# Fitting a nanobody to a YbjN domain-containing protein

The site on this YbjN domain-containing protein from Actinomycetaceae posed a problem of mixed chemistry. Its strands and loops presented many acidic side chains, interspersed with arginines and an aromatic patch. A binder had to accommodate both charges while paying for the water it displaced. All structures and binding effects described here were computed, not measured.

Target sequence: MGWFTRRPRTRTAPAEDTVRPLSQERLTGILDAQGWHWVIDEDGDLGGNWEGNTFWFFLTGSDREVLQVQGALRDRLSLSELDALRLFIEDWHRDHYWPKCSYRVEEEDATVQLLASHTIDHEAGATDAQLLQQIRCALGTANQVFEAARETFALGGRTAD

Starting nanobody: QVQLAESGGGLVQAGGSLRLSCAASGRTFSNYYMGWFRQAPGKERDFVAGIDNYGDNTYYADSVKGRFTITRDNYKNTLYLQMDSLKPEDTAVYYCKGDNIFSYRPDKRKVWGQGTLVTVSS

This is the structural model for those sequences.
């Protein structure tokens, strides 16, 4: 993906990259190697921000072998735009394999959040290079749909209608 | 976690103006989608206005559009509600709410202030 900035790397080659089980510490190490900022919140969830959008990294499955990268578009839509958002999501899924889009309704303030998800099963484990490639793909395709939504719904800089 | 305290409520004549403030403690205020809600006696709490964490987008209930303006100052950790052309129907306790955009879990995202009373006399 060409839309997030590549960080400078040290000239020292890393140790040999082998297939290993997934872990949160491994994920934070991979993010650190890219110079990408992350936080672990008070619930223990690993997250960060890319191009203004928030992402979380979950390890799921019975052996924590499934990586789920979950993103949320920073802009909210009005609940009155929900039908249009559903059509946008249907059109996206028709033409793209990733990400899997969904939405969250905040009924009390009549807004809707667009969400994007990548879920990858690493039953046999993965190398650091494989995990990094999946993270880049997840972040890249999620930010692609988020930018398309910002354009379609004219988000960012909107004043109260 | 942030703590919220509203101020600026009081008694005002119909047609008048009032400005509410919501002071947030902590350095993470810019992590929050913020909103104003109000509750009249014997009624449920109703949405008034919302603003995203950078202030780029705002949202208003139909009953206040054109009269109320929500703003925020992330340097001062403060949310504002400018209320113009006030009506007796605007009489309520006004609450500020924060919704932490960096918390995935819905039950841990929301924080509320204690409220400030606005009374609009005819």

Numbering ran sequentially along each chain, without an antibody scheme. Each variant was built on the working design, meaning the best nanobody so far, and residues belonged to the binder unless marked as the target's.

## CDR1 and the target's charged loops

The first variant combined Y33->P with I101->V. In CDR1, Y33 had rested against target R76 and D109, while I101 in CDR3 had grazed target T54 and W56. When both mutations were applied, predicted binding fell sharply. No reliable pose emerged. Proline may have removed useful packing or distorted the backbone, but its effect was not isolated.

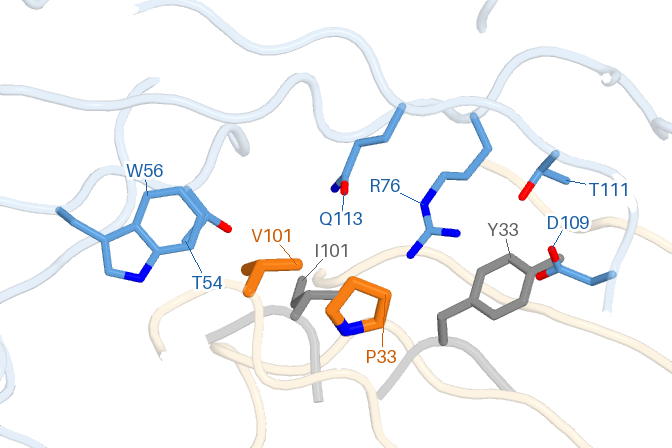
Y33->P and I101->V near target T54, W56, R76 and D109, with old side chains in gray, new ones in orange and target residues in blue. These views use one predicted model apiece and draw its polar contacts as dashes; a bond that most other predictions lack is treated as absent in the text.

Y33->R alone replaced the same tyrosine beside target R76 and D109. The modelled interface bound better, and this became the working design. Arginine still lay against target R76, despite their like charges, and formed a salt bridge with target D109. That pairing plausibly outweighed the loss of D99's salt bridge to target R76 and D56's backbone hydrogen bond to target R158.

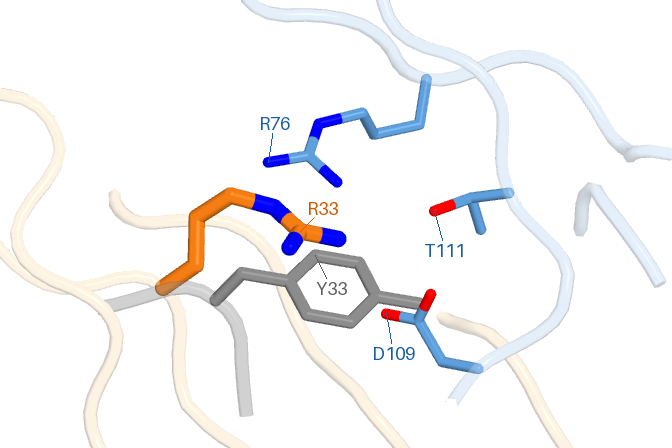
Y33->R beside target R76, D109 and T111.

## CDR3 and the acidic surface

D99->E and K108->G came together. D99 had sat near the like charge of target E106, and K108 had formed a salt bridge with target D43. The predicted consequence for complex formation was a gain, and both were carried forward. The contacts did not readily explain it: E99 remained near target E106, and G108 made no lasting contact. Meanwhile, R109 lost both an unfavorable approach to target R76 and a salt bridge to target E106.

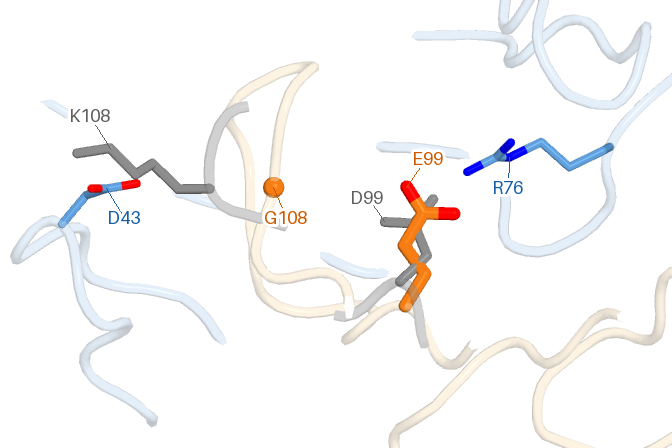
D99->E and K108->G with target D43 and R76.

R105->K changed an arginine that had paired with target D43 and D45. Against the working design, it lost heavily on predicted affinity. Lysine only brushed those aspartates, and K65 lost its hydrogen bond to the backbone of target D161. Keeping the charge was apparently insufficient, perhaps because lysine lacked the reach and geometry of arginine's guanidinium group.

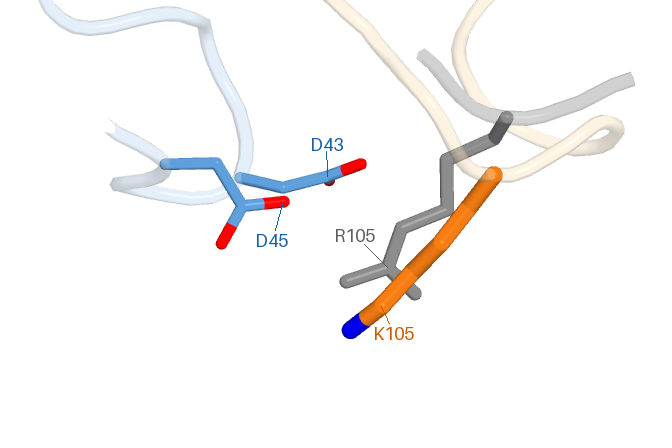
R105->K beside target D43 and D45.

Y104->M with R105->N replaced that arginine and a tyrosine that had nestled against target W56, F58 and Q70. Computed affinity declined steeply. The binder could not be placed with confidence, possibly because aromatic packing and ion pairing were removed together.

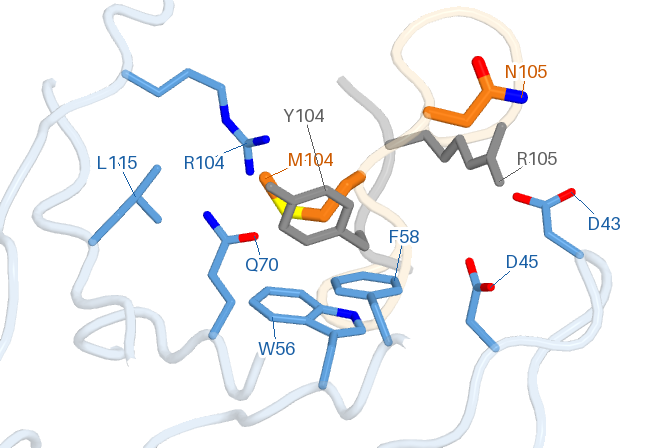
Y104->M and R105->N with target D43, D45, W56, F58 and Q70.

## CDR2 and the middle of CDR3

D56->T and N57->Y altered CDR2. D56 had formed a salt bridge with target R74, N57 had hydrogen-bonded to target D75, and both had bonded to the target backbone at G157. Predicted binding moved downward. T56 held no steady contact, Y57 only skimmed target R76, R158 and T159, and Y59 shifted its packing from target R76 to D109. The original short polar side chains probably fitted this network better.

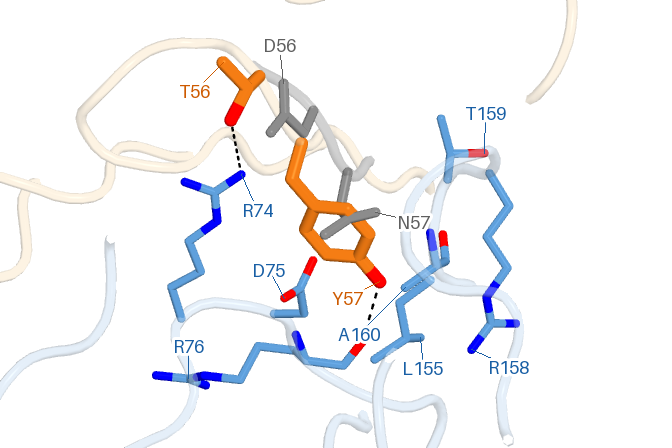
D56->T and N57->Y among target R74, D75, R76, R158 and T159.

R105->H again replaced the partner of target D43 and D45. With this mutation applied, predicted binding stayed about flat, and the working design kept arginine. Histidine made only glancing contact with target D43, but R109 picked up a salt bridge to that aspartate. This compensation may explain why histidine was tolerated where lysine was not.

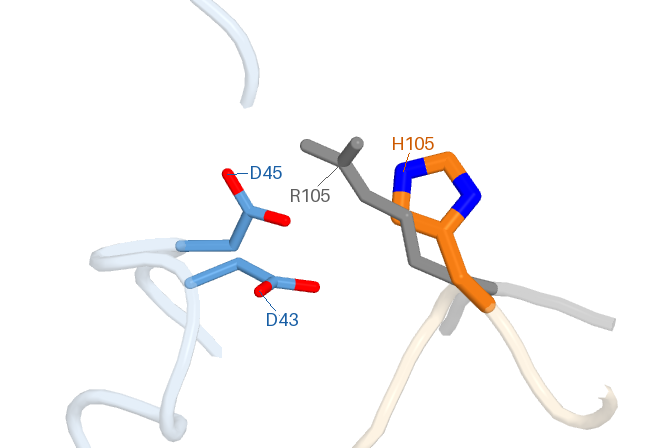
R105->H beside target D43 and D45.

S103->G accompanied Y104->F. The serine had lightly touched target D41 and W56, and the tyrosine had lain against target W56, F58 and Q70. The interface was predicted to bind far worse. With no dependable pose, the cause remained open: added backbone flexibility, the missing tyrosine hydroxyl, or both could have contributed.

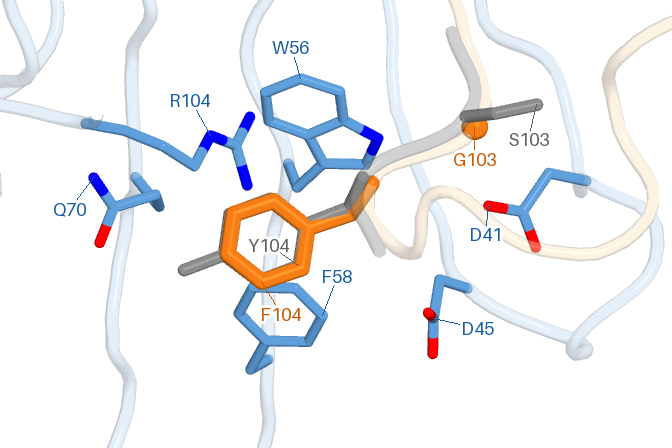
S103->G and Y104->F with target D41, W56, F58 and Q70.

D56->R and F102->L changed the partner of target R74 and a ring that had covered target V39, G48, N49 and T54. The computed consequence for complex formation was a large loss. No convincing placement was found. Repulsion from target R74 and poorer packing by leucine were both plausible causes.

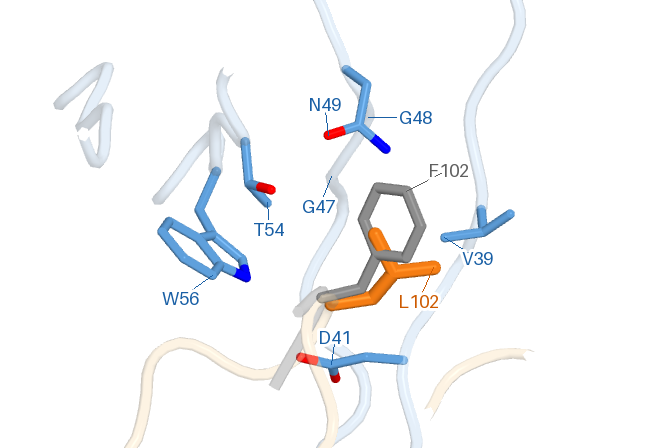
F102->L near target V39, G48, N49, T54 and W56.

## The aromatic patch and its charged surroundings

Y54->I was paired with R109->A. Y54 had leaned on target R74, while R109 by this stage formed a salt bridge with target E42. Against the working design, the variant won on predicted affinity, and both mutations were kept. Isoleucine preserved the contact with target R74, alanine scarcely reached target E42, and R105 lost its bridge to target D45 while retaining target D43. E99 no longer approached target E106, which may have eased repulsion, but the contacts gave no clear explanation.

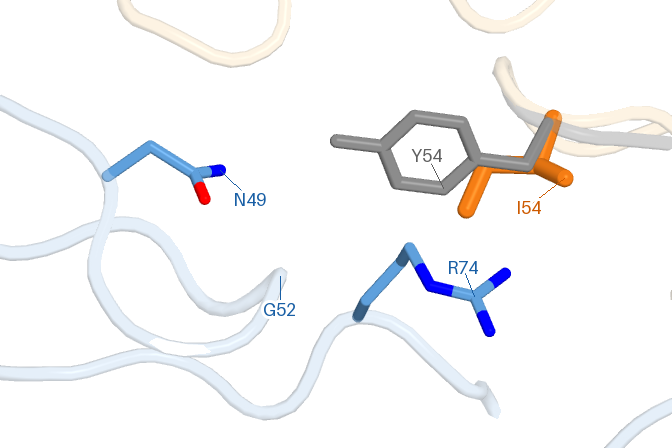
Y54->I with target N49, G52 and R74.

K97->L came with Y104->Q. K97 had paired with target E108, while Y104 had contacted target W56 and F58 and hydrogen-bonded to target Q70. Expected affinity declined greatly. The complex could not be modelled confidently, and losing either the charge or the ring might have been responsible.

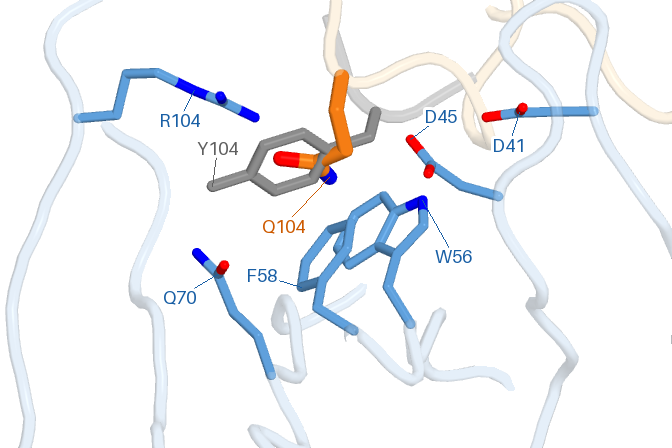
Y104->Q near target D41, W56, F58 and Q70.

R33->W and I54->V replaced the arginine beside target R76 and D109 and the isoleucine against target R74. Predicted binding moved in neither direction appreciably, so the working design stood. Tryptophan lay against both of arginine's partners, valine still met target R74, and E99 gained a salt bridge to target R76 while nearing the like charge of target D109. Broad packing and the new ion pair may have offset the lost bridge at position 33.

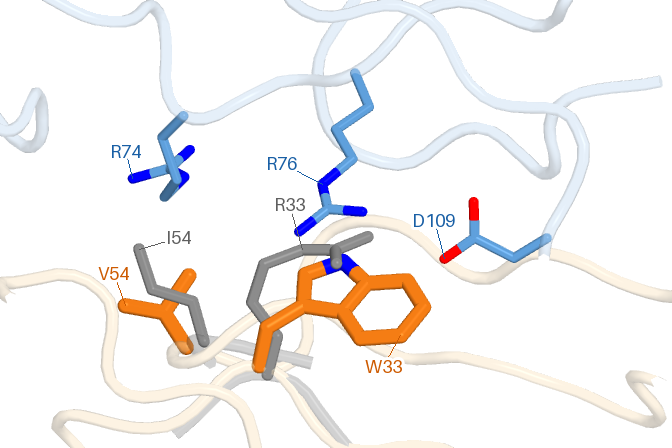
R33->W and I54->V with target R74, R76 and D109.

Y59->I was combined with S103->D. Y59 had contacted target R76, T111 and A160 and hydrogen-bonded to the backbone of target R76, while S103 had bonded to target E42. Once these were applied, modelled binding dropped steeply. Isoleucine retained only target T111, and the new aspartate sat near target D41 and D43. Lost contact and repulsion among acids were likely costs, although they could not be separated.

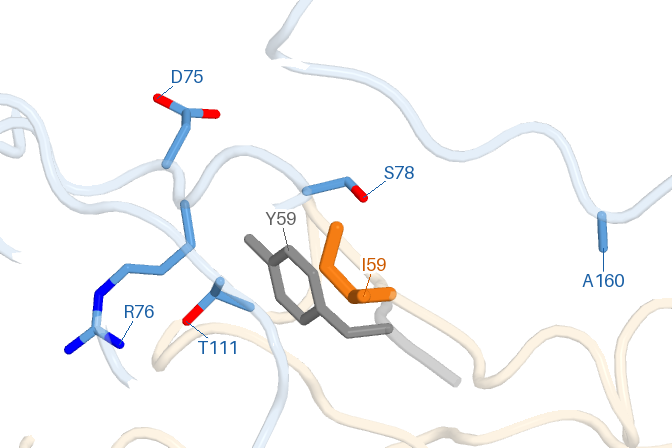
Y59->I beside target R76, T111 and A160.

Y104->W and R105->M changed the tyrosine on target W56, F58 and Q70 and the arginine paired with target D43. The modelled interface bound worse. Tryptophan extended the packing to target R104 and L115, but the hydrogen bonds to target Q70 and D41 disappeared, and methionine hardly met target D43. The larger nonpolar surface apparently failed to repay the lost polar interactions.

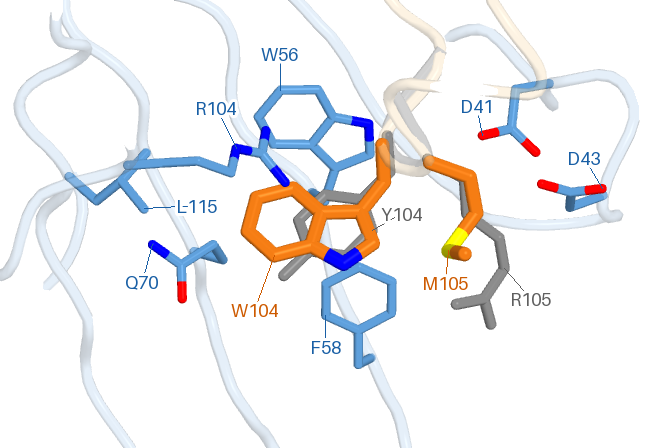
Y104->W and R105->M among target D43, W56, F58, Q70, R104 and L115.

N57->A came with P106->Y. N57 had hydrogen-bonded to target D75 and the backbone of target G157, while P106 had grazed target R104. The predicted effect on complex formation was a large loss. Alanine kept no stable contact, tyrosine only brushed target R104 and E106, and I101 lost its backbone hydrogen bond to target T54. The pair may have both loosened CDR2 and removed a proline that shaped CDR3.

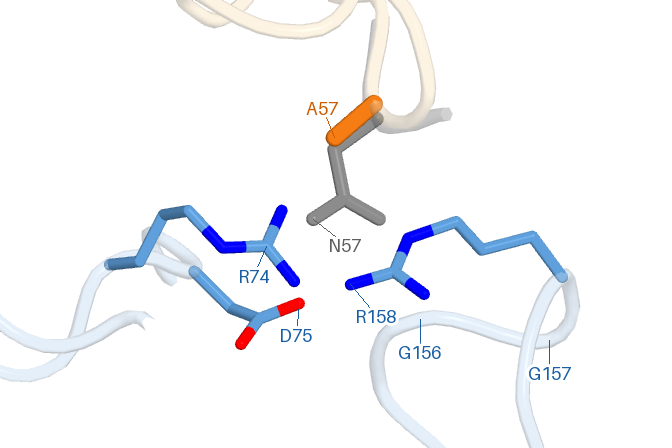
N57->A near target R74, D75, G156 and G157.

## The whole interface

The best design overall carried Y33->R, Y54->I, D99->E, K108->G and R109->A. It was predicted to bind far better than the start, with moderate confidence in the modelled interface. Only Y33->R had been tested alone.

Final nanobody: QVQLAESGGGLVQAGGSLRLSCAASGRTFSNYRMGWFRQAPGKERDFVAGIDNIGDNTYYADSVKGRFTITRDNYKNTLYLQMDSLKPEDTAVYYCKGENIFSYRPDGAKVWGQGTLVTVSS

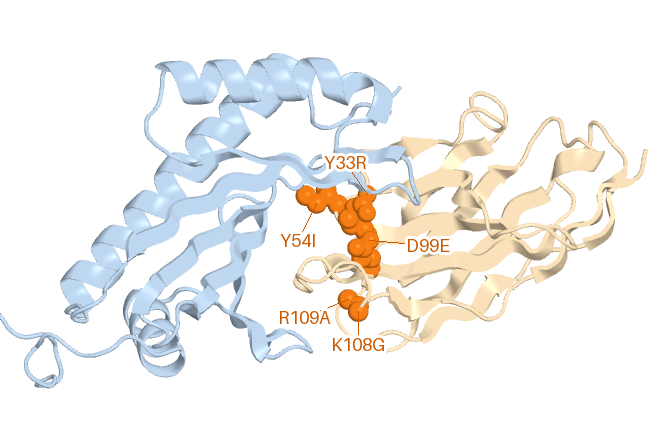
The final complex, with the target in pale blue, the binder in pale orange and side chains that differ from the start as orange spheres.

In CDR3, the predictions favored phenylalanine at 102 and tyrosine at 104 against the target's strands, with K97 and K110 facing target E108. They also favored a positive partner for target D43, most directly arginine at 105. In CDR2, they favored an acid at 56 for target R74, a short hydrogen-bonding side chain at 57 for target D75, and tyrosine at 59. Position 33 suited arginine, or possibly tryptophan, spanning target R76 and D109. Position 54 accepted branched hydrophobic residues, and 108 and 109 could be small.

The changes to avoid, judging mostly from paired mutations, were proline at 33, lysine at 105, an acid at 103 beside the target's aspartates, and replacements that disturbed the rings at 102 and 104 or the polar network of CDR2.